# Side-chain swaps in a nanobody against an S4 domain protein

The target is an RNA-binding S4 domain-containing protein from Desulfobulbaceae.

Target sequence: MQQENHRLVTITTSYIELDKLLKRENMVASGGEARFLISQGTALVNGSKEIRKRRKLYPGDTVDFDGVTLHITTSSSCSAQKGLVEQED

Starting nanobody binder, numbered sequentially along the chain: QVQLQESGGGLVQPGGSLRLSCSASGSFLIVVIFGWYRQALGKQRELVANILLDGIKHYIDSVKGRFTISRDNAKNMVYLQMNSLKPEDTAVYFCNALVYIDGTESEVQVYWGQGTQVTVSS

Co-folded model of the target and the binder:
Amino acid sequence: MQQENHRLVTITTSYIELDKLLKRENMVASGGEARFLISQGTALVNGSKEIRKRRKLYPGDTVDFDGVTLHITTSSSCSAQKGLVEQED
Amino acid sequence: QVQLQESGGGLVQPGGSLRLSCSASGSFLIVVIFGWYRQALGKQRELVANILLDGIKHYIDSVKGRFTISRDNAKNMVYLQMNSLKPEDTAVYFCNALVYIDGTESEVQVYWGQGTQVTVSS
Repeated sequence: MQQENHRLVTITTSYIELDKLLKRENMVASGGEARFLISQGTALVNGSKEIRKRRKLYPGDTVDFDGVTLHITTSSSCSAQKGLVEQED
Repeated sequence: QVQLQESGGGLVQPGGSLRLSCSASGSFLIVVIFGWYRQALGKQRELVANILLDGIKHYIDSVKGRFTISRDNAKNMVYLQMNSLKPEDTAVYFCNALVYIDGTESEVQVYWGQGTQVTVSS
């Protein structure tokens, strides 16, 4: 079990909104909870407090929330990495 | 296991420059994301910059325009060029590496270096 709380989040669109990200990653119980907690300044985007619940997050952005760091990536970067790893013994 | 080794820290005056380096050692190692974090005395560790395998880079606002992150994928090296240093940049800087856990979709194994001290002071 990992003690470090970093997670890759692969998106297939150009961005994902902050409140949707937290709901999708099961860091909140509902969209309402996400919006409330974001409005209270509990989320950091790229190291800065973010209170906009619909903040757009692009590949390379990071989100710190509830002791977890989420790293936004693309499927192309993720797929190419996994494909290269599969060539290893 | 993966080991991270930082170098390049030191004491500099305000306005000075330092270049941090970090190497990741391990067999068949592919680091998806390298990052630099820093921890000032009495504060929590904070992100400074990260760089993805495909070269996408991100910085916190307080270092934009002054710091540059780069990586050499063939050598599994990451660098942080720090220019126009200010006293508030004083901290221990830690190298961070996220490596895919084989057989998972999104889980990574996270490694940290021991840190290198950067002190900006007259």

Every structure and effect on binding described here is computed rather than measured.

## Mutant 1

Problem: What do Phe34Met in the binder's CDR1 and Val110Ser in CDR3 do to the starting design?

Solution: The modelled interaction gets stronger, and this becomes the working design. The start has no reliable placement on the target; now Ser110 rests against target His6, while Met34 makes no lasting contact. Neither swap can be credited alone.

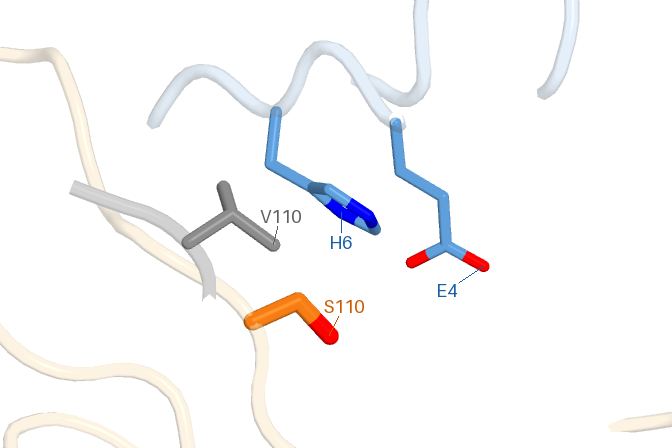
Val110Ser near target Glu4 and His6, with the old side chain gray, the new one orange and target residues blue. The close-ups each come from a single predicted structure, whose polar contacts are dashed; only those that persist from model to model count as bonds in the text.

## Mutant 2

Problem: How does the binder fare with Val32Pro (CDR1), Asn50Tyr (CDR2) and Tyr100Arg (CDR3)?

Solution: The predicted loss is large, with no dependable pose. In the working design, Val32 and Tyr100 lean on target Gln81, and Asn50 hydrogen-bonds to the target's Gly60 backbone. Tyrosine may be too long for that bond, and proline may distort CDR1.

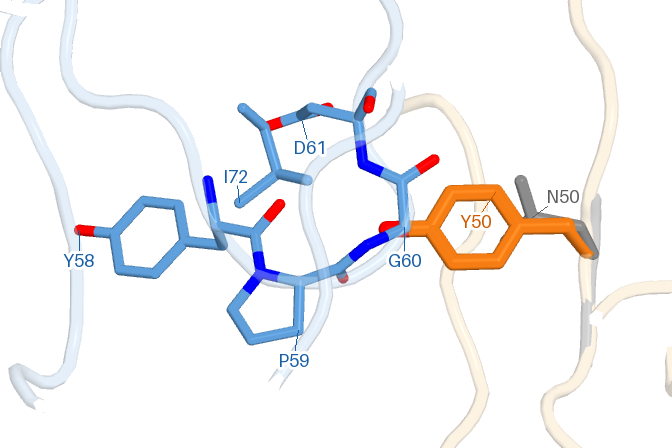
Asn50Tyr, laid onto the earlier pose, near target Pro59, Gly60 and Asp61.

## Mutant 3

Problem: What follows from Ile33Leu (CDR1), Leu52Ile (CDR2) and Val108Leu (CDR3)?

Solution: The modelled interaction gets much weaker, and the placement becomes uncertain. Beforehand, Ile33 grazes target Leu8 and His71, Leu52 meets target Thr73 and Ser77, and Val108 lies on target His6 and Leu8. All stay hydrophobic, so shape may matter, but the culprit is unclear.

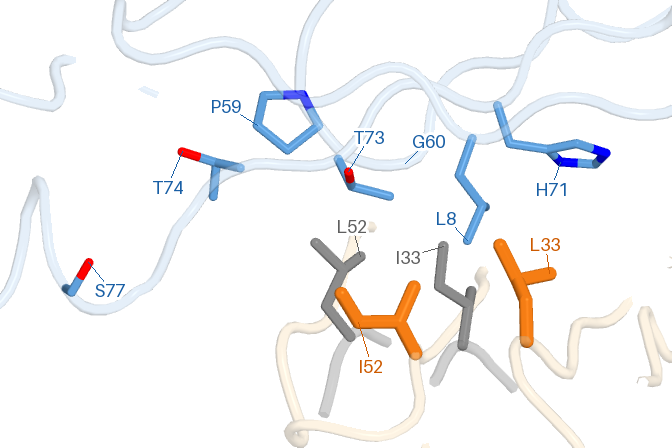
Leu52Ile and Ile33Leu near target Leu8, His71, Thr73 and Ser77.

## Mutant 4

Problem: What does Ile33Val do alone?

Solution: It brings a large predicted loss and leaves no credible pose. Ile33's faint contact with target Leu8 and His71 hardly explains this; perhaps its exact shape supports CDR1.

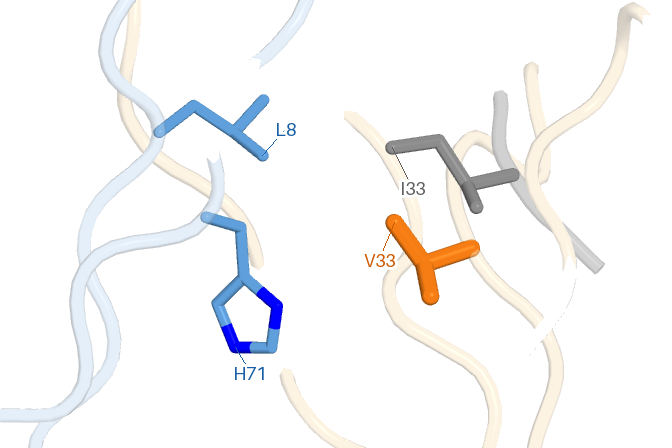
Ile33Val near target Leu8 and His71.

## Mutant 5

Problem: What is the effect of Val32Thr with the CDR3 swaps Ser106Gly and Ser110Asn?

Solution: Predicted binding falls sharply, without a reliable pose. Originally, Val32 touches target Gln81, Ser110 touches target His6, and Ser106 forms a backbone hydrogen bond with target Leu8. Threonine adds polarity and glycine adds flexibility, either of which could unsettle these contacts.

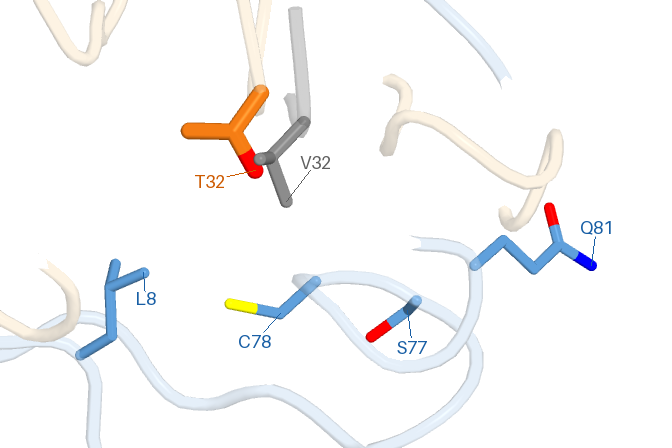
Val32Thr near target Leu8, Ser77 and Gln81.

## Mutant 6

Problem: How do Asn50Gly and Asp54Tyr, both in CDR2, affect the complex?

Solution: The modelled interaction becomes far weaker, with no trustworthy arrangement. Asn50 bonds to the target's Gly60 backbone, and Asp54 hydrogen-bonds to Ser76 and Ser77 in a target helix. Neither glycine nor a bulky ring seems likely to reproduce these short polar links.

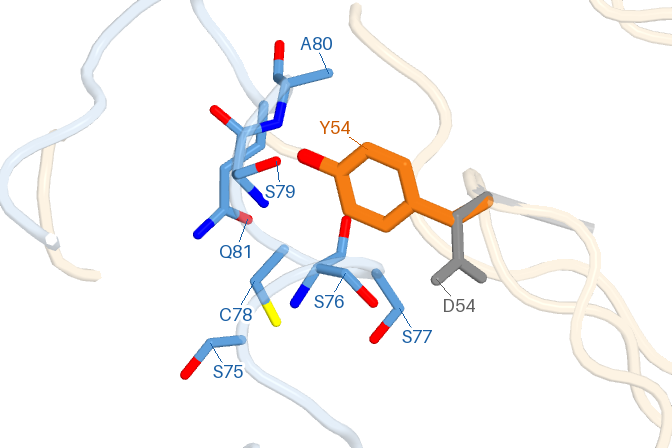
Asp54Tyr, laid onto the earlier pose, near target Ser76 and Ser77.

## Mutant 7

Problem: What happens with Ile30Val (CDR1) and Tyr100Ala?

Solution: The result is a predicted loss. Both original side chains press on target Gln81; Val30 only brushes it, and Ala100 has no stable contact. Binder Val108 also loses its backbone hydrogen bond with target His6. The smaller side chains probably cover the helix less well.

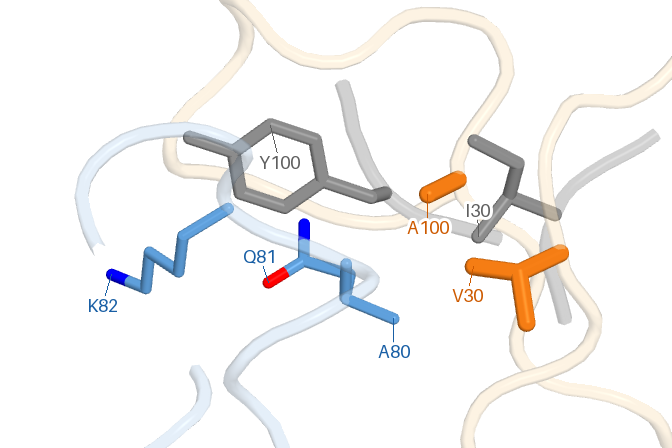
Ile30Val and Tyr100Ala near target Ala80, Gln81 and Lys82.

## Mutant 8

Problem: How does Leu98Phe in CDR3 fare?

Solution: The modelled interaction weakens greatly, and the pose becomes doubtful. Leu98 sits against His71 on a target strand, where a larger, rigid ring may not fit.

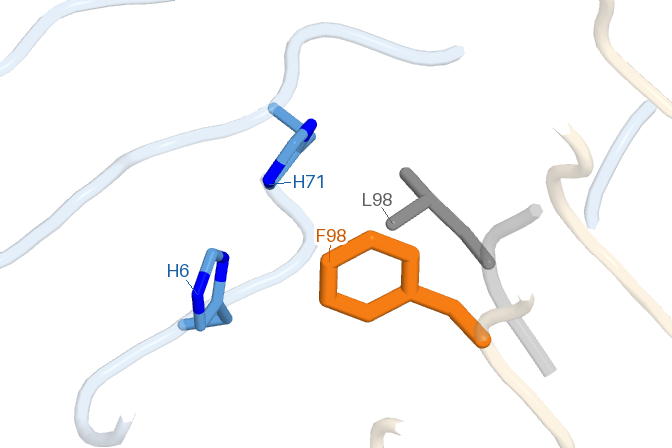
Leu98Phe near target His6 and His71.

## Mutant 9

Problem: What comes of Ile56Thr and His58Lys in CDR2, together with Val108Leu?

Solution: A large predicted gain makes this the working design. His58's hydrogen bond to target Asp61 gives way to a salt bridge from Lys58, a plausible contributor, although no swap is isolated. Thr56 only skims target Pro59 and Thr74, whereas Ile56 rests on Thr74.

Leu108 still covers target His6 and Leu8, without Val108's backbone bond, and binder Ser106 loses its bond to Leu8. Meanwhile, the backbones of binder Leu53 and Asp54 gain hydrogen bonds to target Ser77, and Leu98 reaches His6. Leucine at 108, also present in mutant 3, is evidently acceptable here.

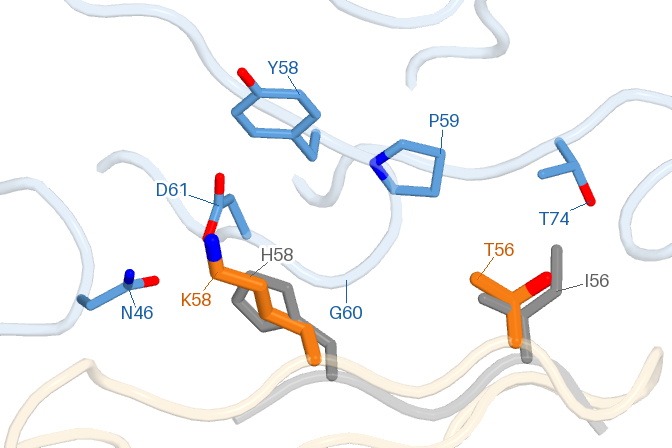
His58Lys and Ile56Thr near target Pro59, Gly60, Asp61 and Thr74.

## Mutant 10

Problem: Where do Ile30Leu, Val32Ala and Asp102Ser (CDR3) lead?

Solution: They produce a large predicted loss and a shifted pose. Binder residue 30 moves from target Val85 to Gln81. Ala32 lacks Val32's hold on target Leu8 and Gln81, and Ser102 lacks Asp102's on Val85. The binder's framework Leu47 also leaves target Asn46. Reduced side-chain bulk may let the binder slide.

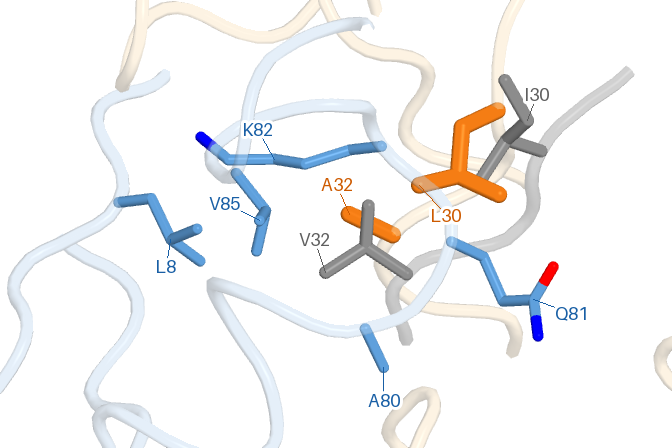
Ile30Leu and Val32Ala near target Leu8, Gln81 and Val85.

## Mutant 11

Problem: What does Leu53Lys in CDR2 do?

Solution: Predicted binding is essentially unchanged, and the working design keeps leucine. Leu53 touches target Ala80 and Gln81 and bonds through its backbone to Ser77; Lys53 simply lies against Ser77. The position seems tolerant, perhaps because lysine's charge can reach water.

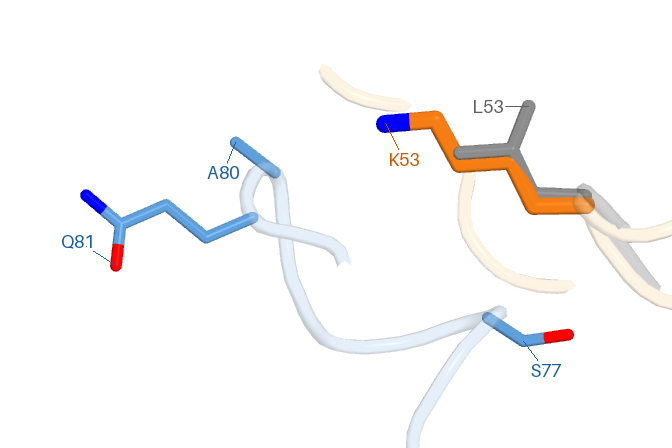
Leu53Lys near target Ser77, Ala80 and Gln81.

## Mutant 12

Problem: How do Ile30Phe, Leu52Gly and Leu98Ile work together?

Solution: The modelled interaction gets far weaker, leaving no convincing pose. The original residues contact the target at Val85 (Ile30), Pro59 and Thr73 (Leu52), and His6 and His71 (Leu98). Added bulk, a missing side chain or altered branching could each spoil the fit.

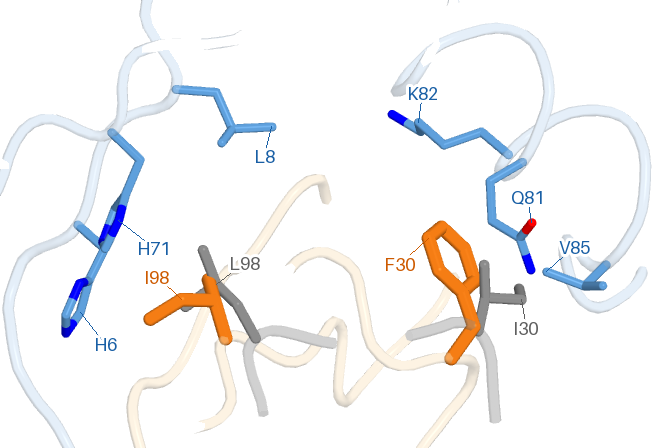
Ile30Phe and Leu98Ile near target His6, His71 and Val85.

## Mutant 13

Problem: What is the effect of Tyr100Leu?

Solution: A large predicted loss follows, and the binder shifts. Tyr100 rests on target Gln81, whereas Leu100 just grazes target Leu8. Binder Ser106 regains its bond to Leu8, but Leu47 and Asn50 lose theirs to target Asn46 and Gly60. Tyrosine's reach and broad ring probably help fix the orientation.

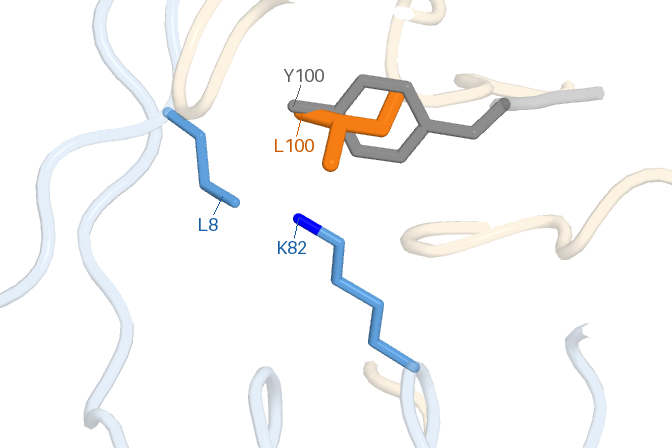
Tyr100Leu near target Leu8 and Lys82, with the old binder laid onto the new pose.

## Mutant 14

Problem: What does Asp102Leu change?

Solution: The modelled interaction gets stronger, giving a new working design. Leu102 keeps the contact with target Val85 and adds Glu88. Leucine probably suits the nonpolar valine better and removes a negative charge near the glutamate. Binder Asp54 now bonds to target Ser77's backbone, rather than through its own backbone.

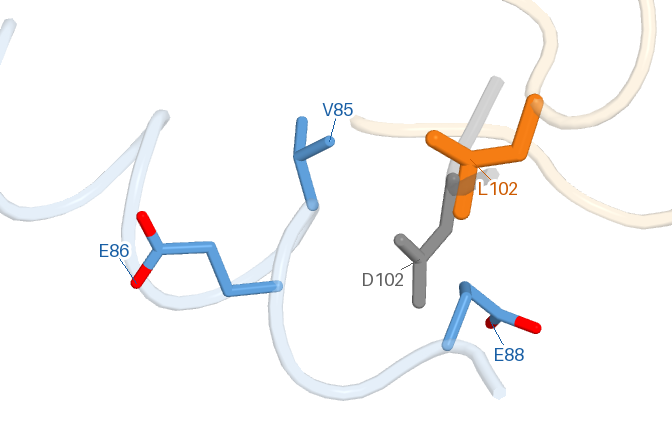
Asp102Leu near target Val85, Glu86 and Glu88.

## Mutant 15

Problem: How does Gln109Ala in CDR3 fare?

Solution: The prediction hardly moves, so glutamine stays. Gln109 has no persistent target contact and Ala109 merely brushes target His6, suggesting a peripheral position. Binder Tyr100 picks up target Val85, without evident benefit.

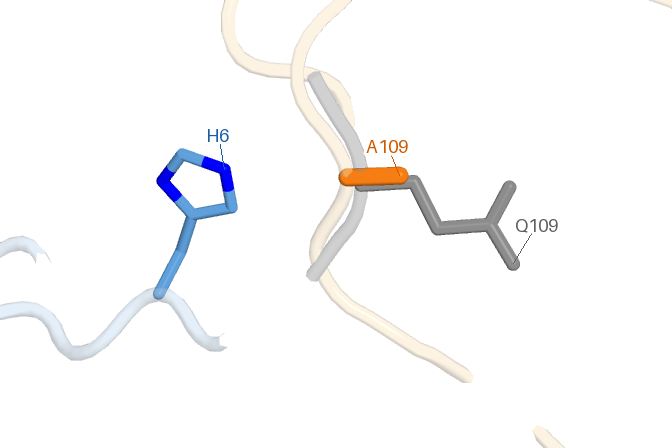
Gln109Ala near target His6.

## Mutant 16

Problem: What results from pairing Leu98Phe with Leu108Tyr?

Solution: Predicted binding drops steeply, and no pose is dependable. Leu98 fits against target His6 and His71, and Leu108 along target His6, Arg7 and Leu8. Rings may crowd these strands, but Leu98Phe is harmful alone in mutant 8, so tyrosine's share is unknown.

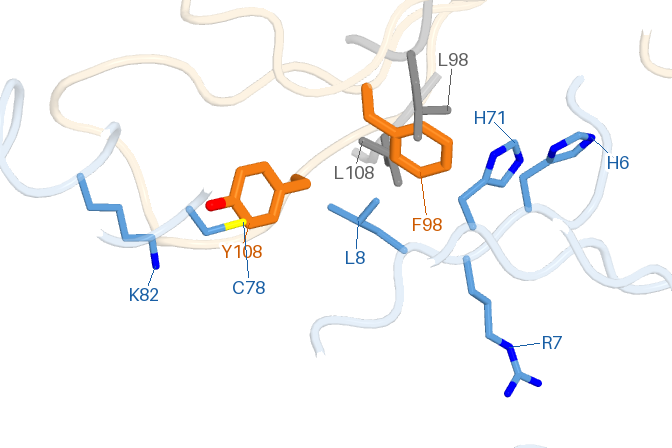
Leu98Phe and Leu108Tyr near target His6, Arg7, Leu8 and His71.

## Mutant 17

Problem: What do Asp54Glu and Lys58Tyr do?

Solution: The modelled interaction is much weaker, and the placement unreliable. Asp54 hydrogen-bonds to target Thr74, Ser76 and Ser77; glutamate keeps the charge but may overreach. Uncharged tyrosine cannot replace Lys58's salt bridge with target Asp61.

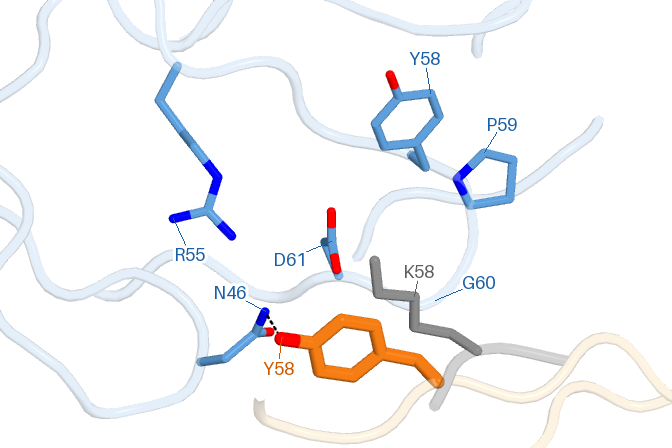
Lys58Tyr near target Pro59, Gly60 and Asp61.

## Mutant 18

Problem: How does the binder respond to Leu52Val and Lys58Ser?

Solution: The predicted loss is large, again without a credible pose. Valine may be too short to copy Leu52's contact with target Pro59 and Thr73, and serine lacks the length and charge to pair with target Asp61 as Lys58 does.

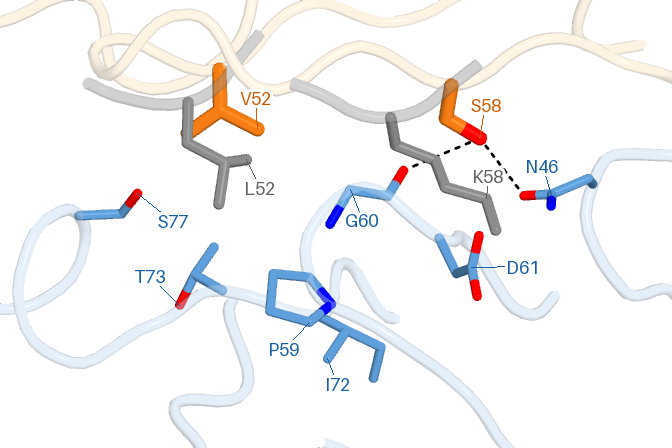
Lys58Ser and Leu52Val near target Pro59, Asp61 and Thr73.

## What the target wants from a binder

Mutant 14 is the best design overall, with a confidently modelled interface and a large predicted gain over the start. It carries Phe34Met, Ile56Thr, His58Lys, Asp102Leu, Val108Leu and Val110Ser.

Final sequence: QVQLQESGGGLVQPGGSLRLSCSASGSFLIVVIMGWYRQALGKQRELVANILLDGTKKYIDSVKGRFTISRDNAKNMVYLQMNSLKPEDTAVYFCNALVYILGTESELQSYWGQGTQVTVSS

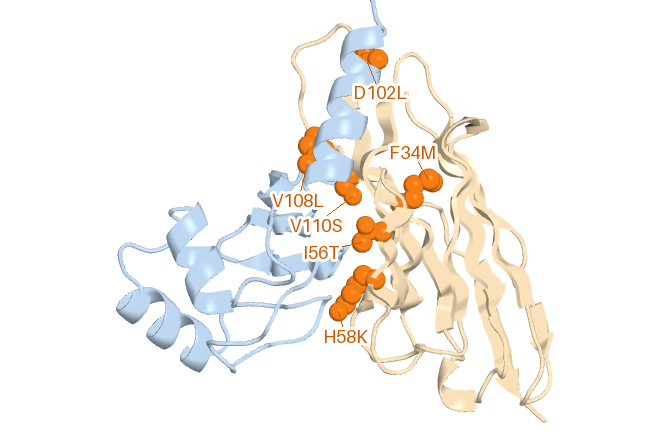
The final complex, with the target pale blue, the binder pale orange and side chains that differ from the start as orange spheres.

The predictions favor precise polar partners in CDR2: lysine at 58 facing target Asp61, asparagine at 50 for the Gly60 backbone, and aspartate at 54 for Thr74, Ser76 and Ser77. Binder Leu52 covers target Pro59 and Thr73, while framework Leu47 forms a backbone bond with target Asn46.

Elsewhere they favor mostly hydrophobic side chains. Binder Ile30, Val32, Tyr100 and Leu102 cover the target helix around Gln81 and Val85. Binder Ile33, Leu98 and Leu108, with the small polar Ser110, meet the target strands at His6, Leu8 and His71. Binder positions 53 and 109 appear more forgiving.

The clearest things to avoid, judging by single swaps, are shortening Ile33, putting phenylalanine at 98 and trading Tyr100's ring for leucine. Combined swaps also caution, less decisively, against shrinking binder residues 32 and 52, altering Asn50 or Asp54, and removing the positive charge at 58.